Client: How does a binder grip a site where exposed hydrophobic side chains sit among arginines, glutamines and glycine-containing loops? The target is acylphosphatase from Nitriliruptoria, and I have a 92-residue minibinder.

Target sequence: MKRIRLTATGRVQGVFFRQSTEQEARRLGVTGWIRNTGEDQVEAELQGDEEAVERLVAFCRRDPGSSSVESLDVQDIDPASGDSGFQVR

Starting binder: SKLFSEEERKEIEVLFLLMIEDIISKSSPERIFRFFELMPPVMAFLVKKLDDKEFRRIVDKLEDAYERRDARKMKKYLRRLAEEYERVLRRQ

A model of the two together, with the target as the first chain:
Amino acid sequence: MKRIRLTATGRVQGVFFRQSTEQEARRLGVTGWIRNTGEDQVEAELQGDEEAVERLVAFCRRDPGSSSVESLDVQDIDPASGDSGFQVR
Amino acid sequence: SKLFSEEERKEIEVLFLLMIEDIISKSSPERIFRFFELMPPVMAFLVKKLDDKEFRRIVDKLEDAYERRDARKMKKYLRRLAEEYERVLRRQ
Repeated sequence: MKRIRLTATGRVQGVFFRQSTEQEARRLGVTGWIRNTGEDQVEAELQGDEEAVERLVAFCRRDPGSSSVESLDVQDIDPASGDSGFQVR
Repeated sequence: SKLFSEEERKEIEVLFLLMIEDIISKSSPERIFRFFELMPPVMAFLVKKLDDKEFRRIVDKLEDAYERRDARKMKKYLRRLAEEYERVLRRQ
């Protein structure tokens, strides 16, 4: 079980980044949440099987929706209990 | 696919937006949420093609309305989205 904190910077708001990531997270069985922050960032926490989380991070690097991801910061964090699926906040 | 020319893609895009307006006026909240859940690839394509700041702003508000399951705001922003698409097309 792996949990990460992800911050995507670039043209990532109003481009279906959050919704595309949610759909892929559900397909991969990844739980957590995603939200806009500031004017040019999206942040998320992703939890699940190590391979599933890695695949979701790779998906986010490939400009989900019509995004243009300039940078993607990933930080390992401690797993949490209490996630209920994957939420767009 | 290779079955569609560039001119046919443009016609399909216009018909898609006209379908959005029809769905807004005739659909229950559940169908509007379901429509939005199924359309992201096509809508994302339009966002990228238009490369329009106001269009992206409307999409962001639409995503927020969907998160809150606010069908009234979703109808409002889908209508504005179609209107902005038409405005951008007229400038080309």

Consultant: It has to cover the greasy parts while replacing the water that polar groups give up. Here, binder helices 2 and 3 flank the target's G14–F16 loop, with R11, R18, Q19 and S66 nearby. All structures here are models, so every effect on binding is a prediction, not a measurement.

Client: The first step is K48Q/E63Y. Binder K48 grazes target S66, and E63 forms a salt bridge with target R18. Does this strengthen or weaken the complex?

Consultant: It is predicted to weaken it, leaving no reliable placement for the binder. Losing the salt bridge may matter, but either substitution could be responsible.

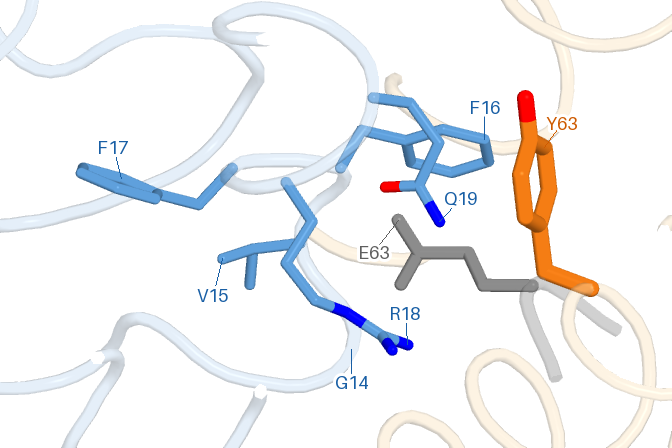
E63Y near target G14–Q19, with the old side chain gray, the new one orange and target residues blue. Each close-up shows one of several predicted models, with close polar atoms joined by dashes; the text counts only contacts that most of the models share.

Client: Binder R56 lies against target R11, G14 and V15, despite sharing R11's charge, while D64 pairs with target R18. Does R56I/D64N strengthen binding?

Consultant: No, predicted binding gets weaker and the docking becomes uncertain. Any relief of repulsion apparently fails to offset what is lost.

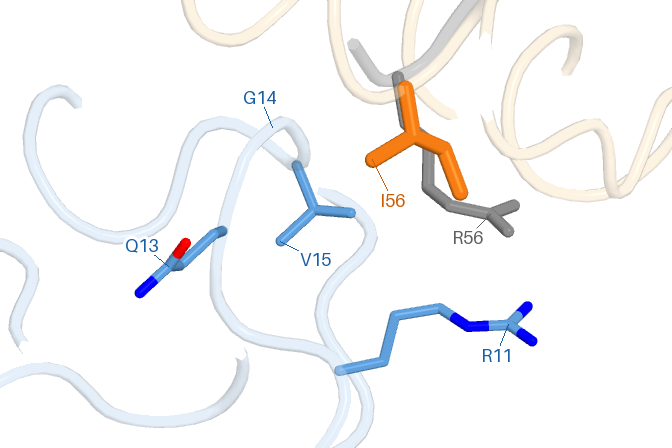
R56I beside target R11, Q13, G14 and V15.

Client: Suppose I order D64N alone, changing that partner of R18. Better or worse?

Consultant: Neither; it is modelled as about the same. N64 hydrogen-bonds to R18, though binder D60 loses touch with target G14. The charge seems dispensable, which casts suspicion on R56I in the previous step. The working design is still the starting one.

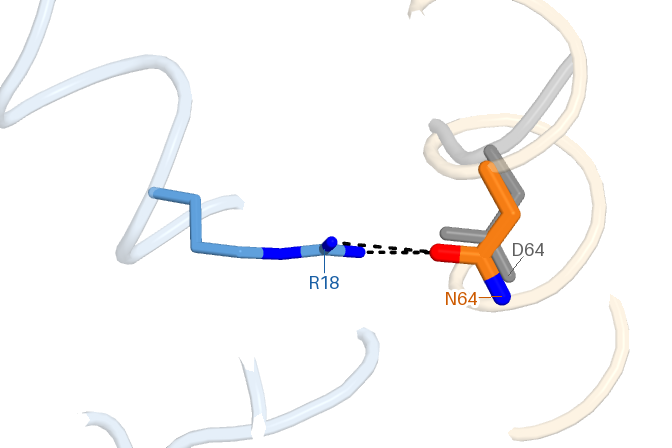
D64N beside target R18.

Client: Binder L18, in helix 1, has no lasting target contact. Does L18K improve complementarity?

Consultant: No, predicted binding is essentially unchanged. Lysine finds no steady partner either, probably because it is too far away.

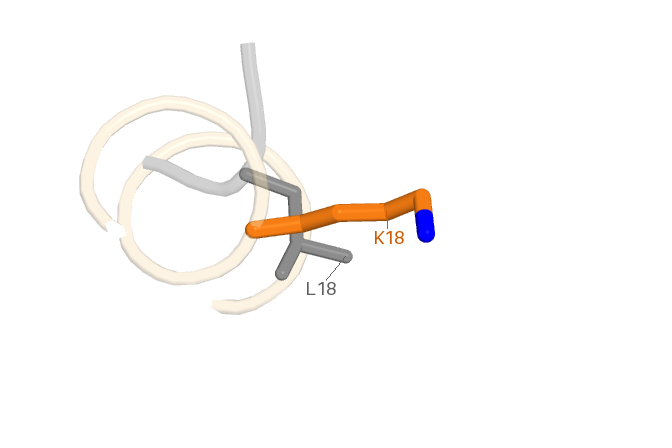
L18K, with no target residue close enough to draw.

Client: R56Q/V59W changes that binder arginine and the valine resting against target G14 and F16. Would I regret ordering it?

Consultant: Probably; predicted binding gets far worse, with no dependable arrangement. Tryptophan may crowd the loop, though R56 changes too.

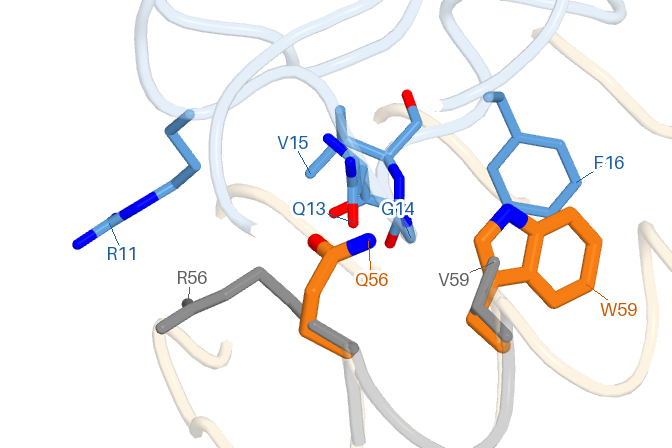
R56Q/V59W laid onto the earlier design's pose, near target R11 and Q13–F16.

Client: Binder L3 sits in a loop without steady target contact. With L3Y, is binding tightened or loosened?

Consultant: Seemingly neither, in the model. Tyrosine also stays clear of the target, so I leave it out.

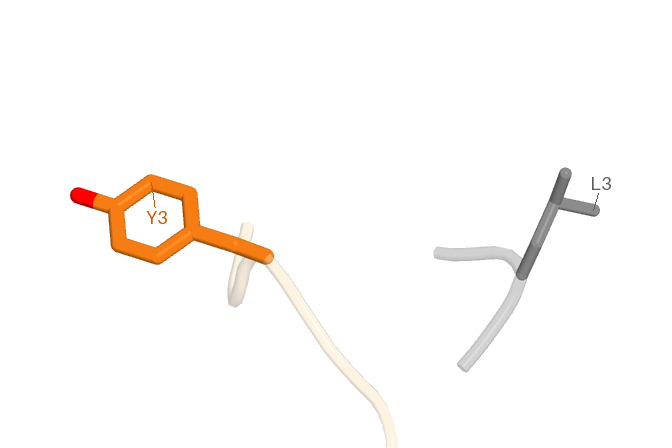
L3Y, with the old binder laid onto the new pose and no target residue near enough to draw.

Client: Does R56Q alone, replacing the arginine against target R11, G14 and V15, strengthen or weaken the complex?

Consultant: It weakens the predicted complex and leaves its geometry unclear. I infer that arginine's long side chain provides coverage worth more than the repulsion costs. The drop is smaller than with R56Q/V59W, suggesting that tryptophan adds harm.

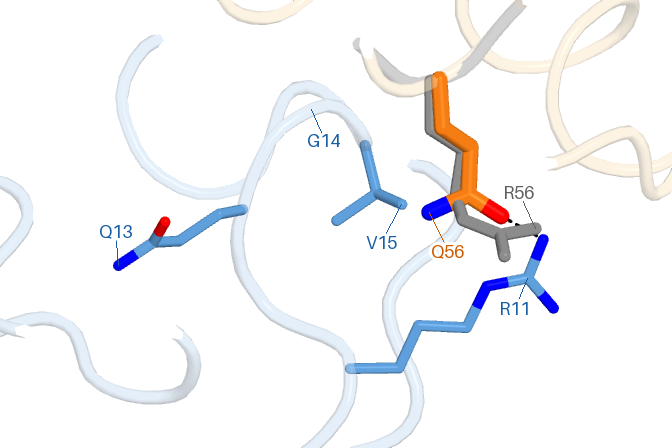
R56Q beside target R11, Q13, G14 and V15.

Client: R56F/E67L puts a ring at that same position and replaces the binder glutamate touching target V88. Does it strengthen binding?

Consultant: No, computed binding gets weaker, without a settled pose. Hydrophobic bulk may not reproduce arginine's reach and flexibility, although E67L could contribute.

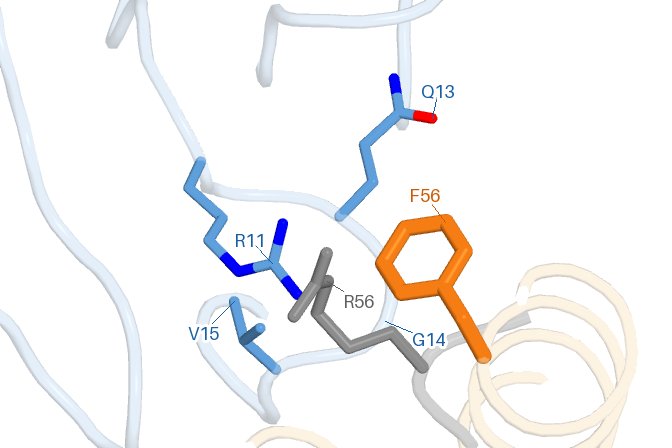
R56F beside target R11, Q13, G14 and V15.

Client: I'm weighing V47L/R56S. Binder V47 nestles against target V15, F16 and S66, and R56 covers R11, G14 and V15. Better or worse?

Consultant: Worse; predicted binding drops, and the placement is doubtful. That fits the other R56 replacements, so it says little about leucine at 47.

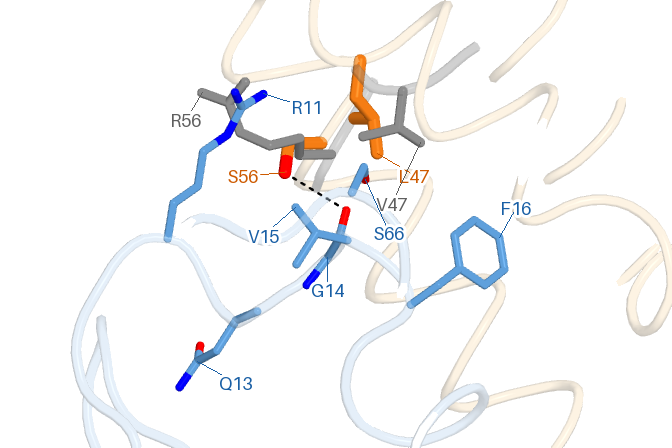
V47L/R56S near target R11, Q13–F16 and S66.

Client: Does V59N, replacing the binder valine against target G14 and F16, improve complementarity?

Consultant: Yes, predicted binding improves. N59 still touches F16 and hydrogen-bonds to the G14 backbone, while binder E63 trades its R18 salt bridge for a hydrogen bond to the F16 backbone. A small amide probably satisfies a polar group that valine can only cover. V59N enters the working design.

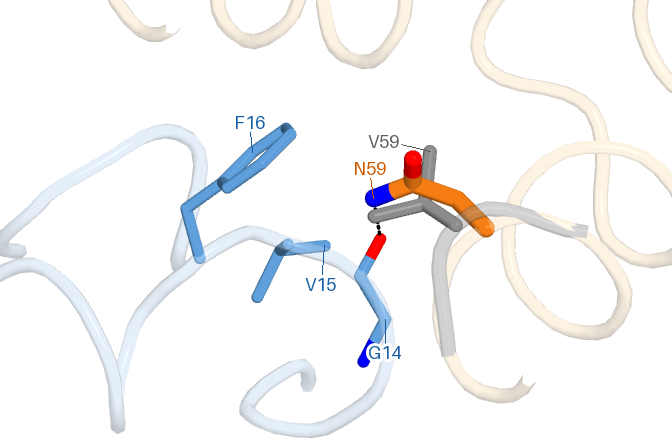
V59N beside target G14, V15 and F16.

Client: Binder A44 makes a backbone hydrogen bond with target S66, which K48 brushes. Would I regret A44Q/K48I?

Consultant: Probably; modelled binding gets worse, and no convincing pose emerges. Glutamine may suit this spot near target F16 poorly, but I cannot separate the substitutions.

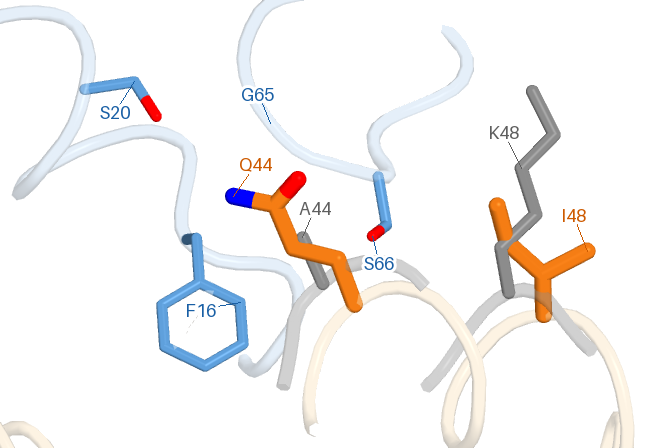
A44Q/K48I near target F16, S20, G65 and S66.

Client: Binder M43 leans on target F16, and K48 skims S66. With M43F/K48Q, is binding tightened or loosened?

Consultant: Loosened, by the look of the prediction. F43 still meets F16 and Q48 still skims S66, so the contacts don't explain it.

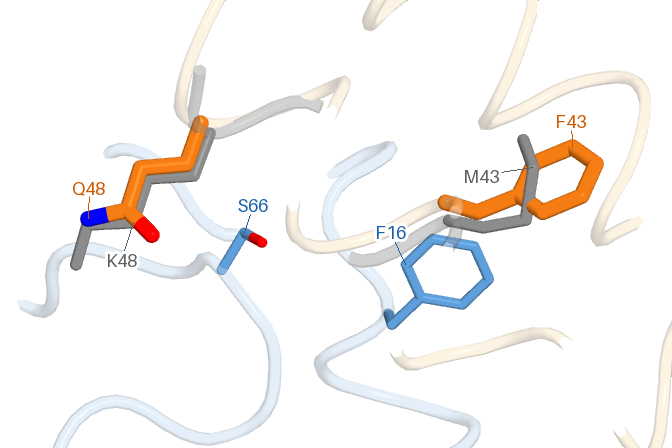
M43F/K48Q beside target F16 and S66.

Client: Binder E63 now touches target F16 and hydrogen-bonds to its backbone. Does E63A strengthen or weaken the complex?

Consultant: It weakens it sharply in the prediction, and the binder has no clear seat. Alanine cannot accept a side-chain hydrogen bond, so the loop likely loses an anchor.

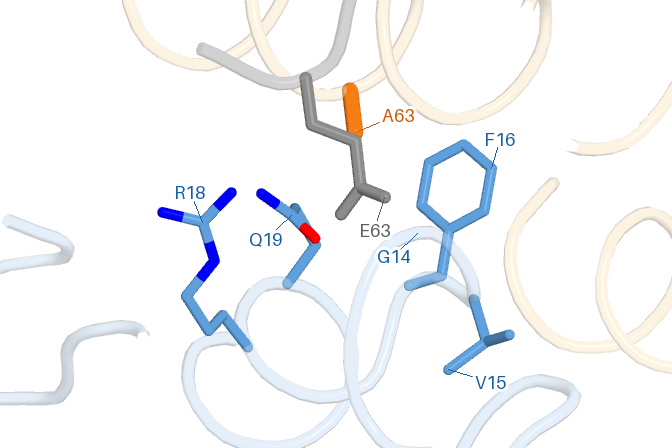
E63A near target G14, V15, F16, R18 and Q19.

Client: A44L/D64N changes the binder alanine whose backbone bonds to target S66 and the aspartate paired with R18. Does it strengthen binding?

Consultant: Yes, predicted binding is much stronger. L44 keeps the backbone bond and reaches target F16 and G65, while N64 hydrogen-bonds to R18. Nearby, binder M39 meets F16 and Q19 and E37 gains a backbone bond to Q23, though F36 stops resting on Q19. Since D64N was neutral earlier, leucine filling space beside F16 is a plausible cause, but it is untested alone. Both join the working design.

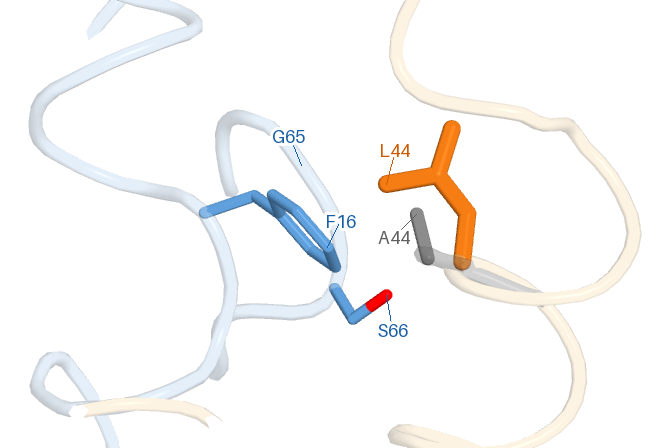
A44L beside target F16, G65 and S66.

Client: Neither binder F33 nor P40, both in helix 2, holds a steady target contact. Would F33E/P40K be a better or worse order?

Consultant: Better; predicted binding improves. E33 makes no lasting contact, but K40 lies along target F16 and Q19 and hydrogen-bonds to Q19, S20 and Q23. Binder F36 settles against Q19 again, while the F36 and E37 backbone bonds and M39's contact with F16 disappear. Lysine's greasy stem and polar tip seem suited to this mixed surface, though neither substitution is isolated. Both are carried forward.

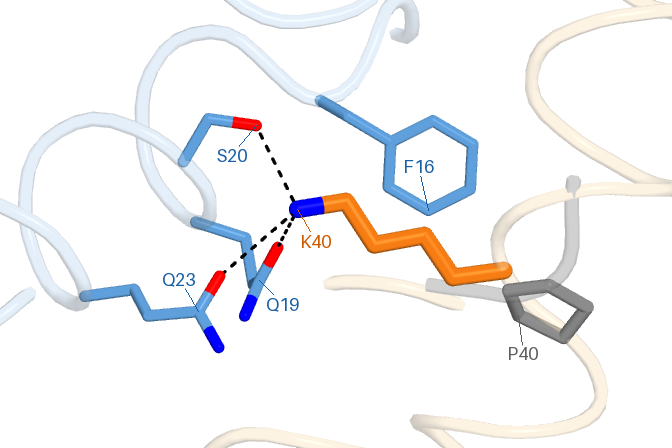
P40K beside target F16, Q19, S20 and Q23.

Client: Binder N64 hydrogen-bonds to target R18. Does N64L improve complementarity?

Consultant: No, predicted binding worsens greatly, with no trustworthy pose. Aspartate and asparagine both offer R18 an oxygen; leucine, though similar in size, presumably leaves it unsatisfied.

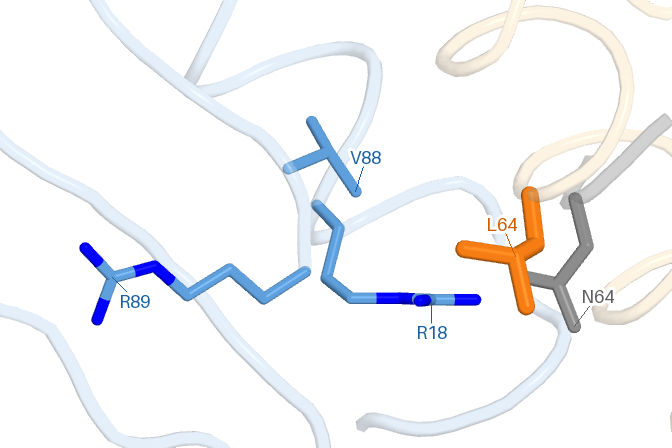
N64L laid onto the earlier design's pose, near target R18, V88 and R89.

Client: Binder K40 engages target F16, Q19, S20 and Q23, and binder Y66 rests on Q19. Would I regret K40Q/Y66K?

Consultant: Probably; computed binding gets far worse. Q40 only grazes Q19, S20 and Q23, K66 scarcely reaches Q19, and binder F36 loses F16 and Q19. That whole patch seems to loosen, through either substitution or both.

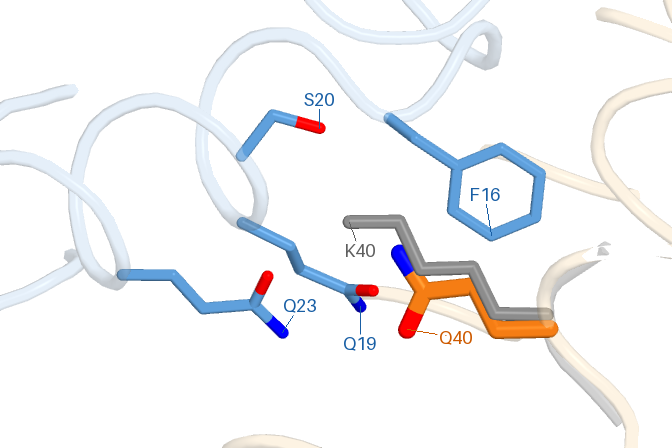
K40Q beside target F16, Q19, S20 and Q23.

Client: Binder E63 touches target F16 and bonds to the V15 and F16 backbone. E67 touches target V88, near the like-charged E22. With E63R/E67F, is binding tightened or loosened?

Consultant: Greatly loosened, by the look of the model, and the pose is unresolved. Arginine would replace a hydrogen-bond acceptor with a donor and bring positive charge near target R18. That fits the E63A result, though E67F may contribute.

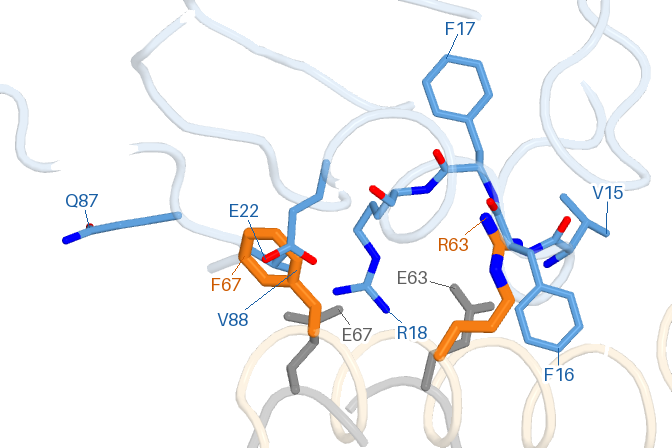
E63R/E67F laid onto the earlier design's pose, near target V15–R18, E22, Q87 and V88.

Client: Which design comes out best?

Consultant: The working design with F33E/P40K/A44L/V59N/D64N. It is predicted to bind far better than the start, with a confidently modelled interface.

Its sequence: SKLFSEEERKEIEVLFLLMIEDIISKSSPERIERFFELMKPVMLFLVKKLDDKEFRRINDKLENAYERRDARKMKKYLRRLAEEYERVLRRQ

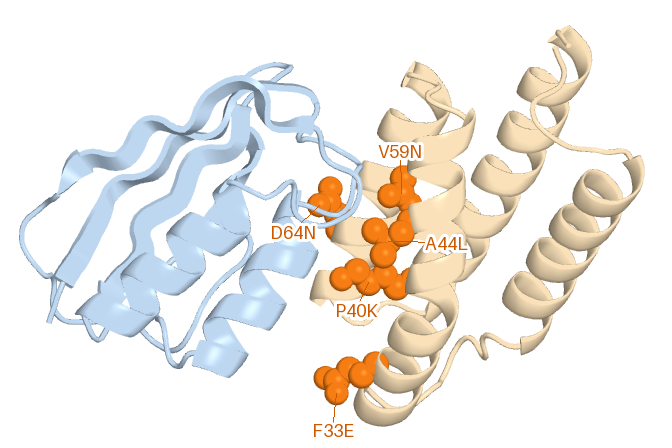
The final complex, with the target pale blue, the binder pale orange and side chains that differ from the start as orange spheres.

Client: So what does this target want from a binder?

Consultant: The predictions favor hydrophobic cover for target V15 and F16, supplied by binder F36, M43, L44 and V47, together with polar partners for that loop's backbone: N59, D60 and E63. Around this core, they favor an oxygen-bearing side chain at 64 for target R18, and arginine at 56 beside target R11, which binder D51 pairs with. The best model also has a long lysine at 40 reaching target Q19, S20 and Q23, with binder Y66 against Q19.

They argue against replacing R56 merely because like charges are close, removing the acceptors at 63 or 64, and probably putting a bulky ring at 59. The substitutions away from the interface, at 3 and 18, offer no predicted gain.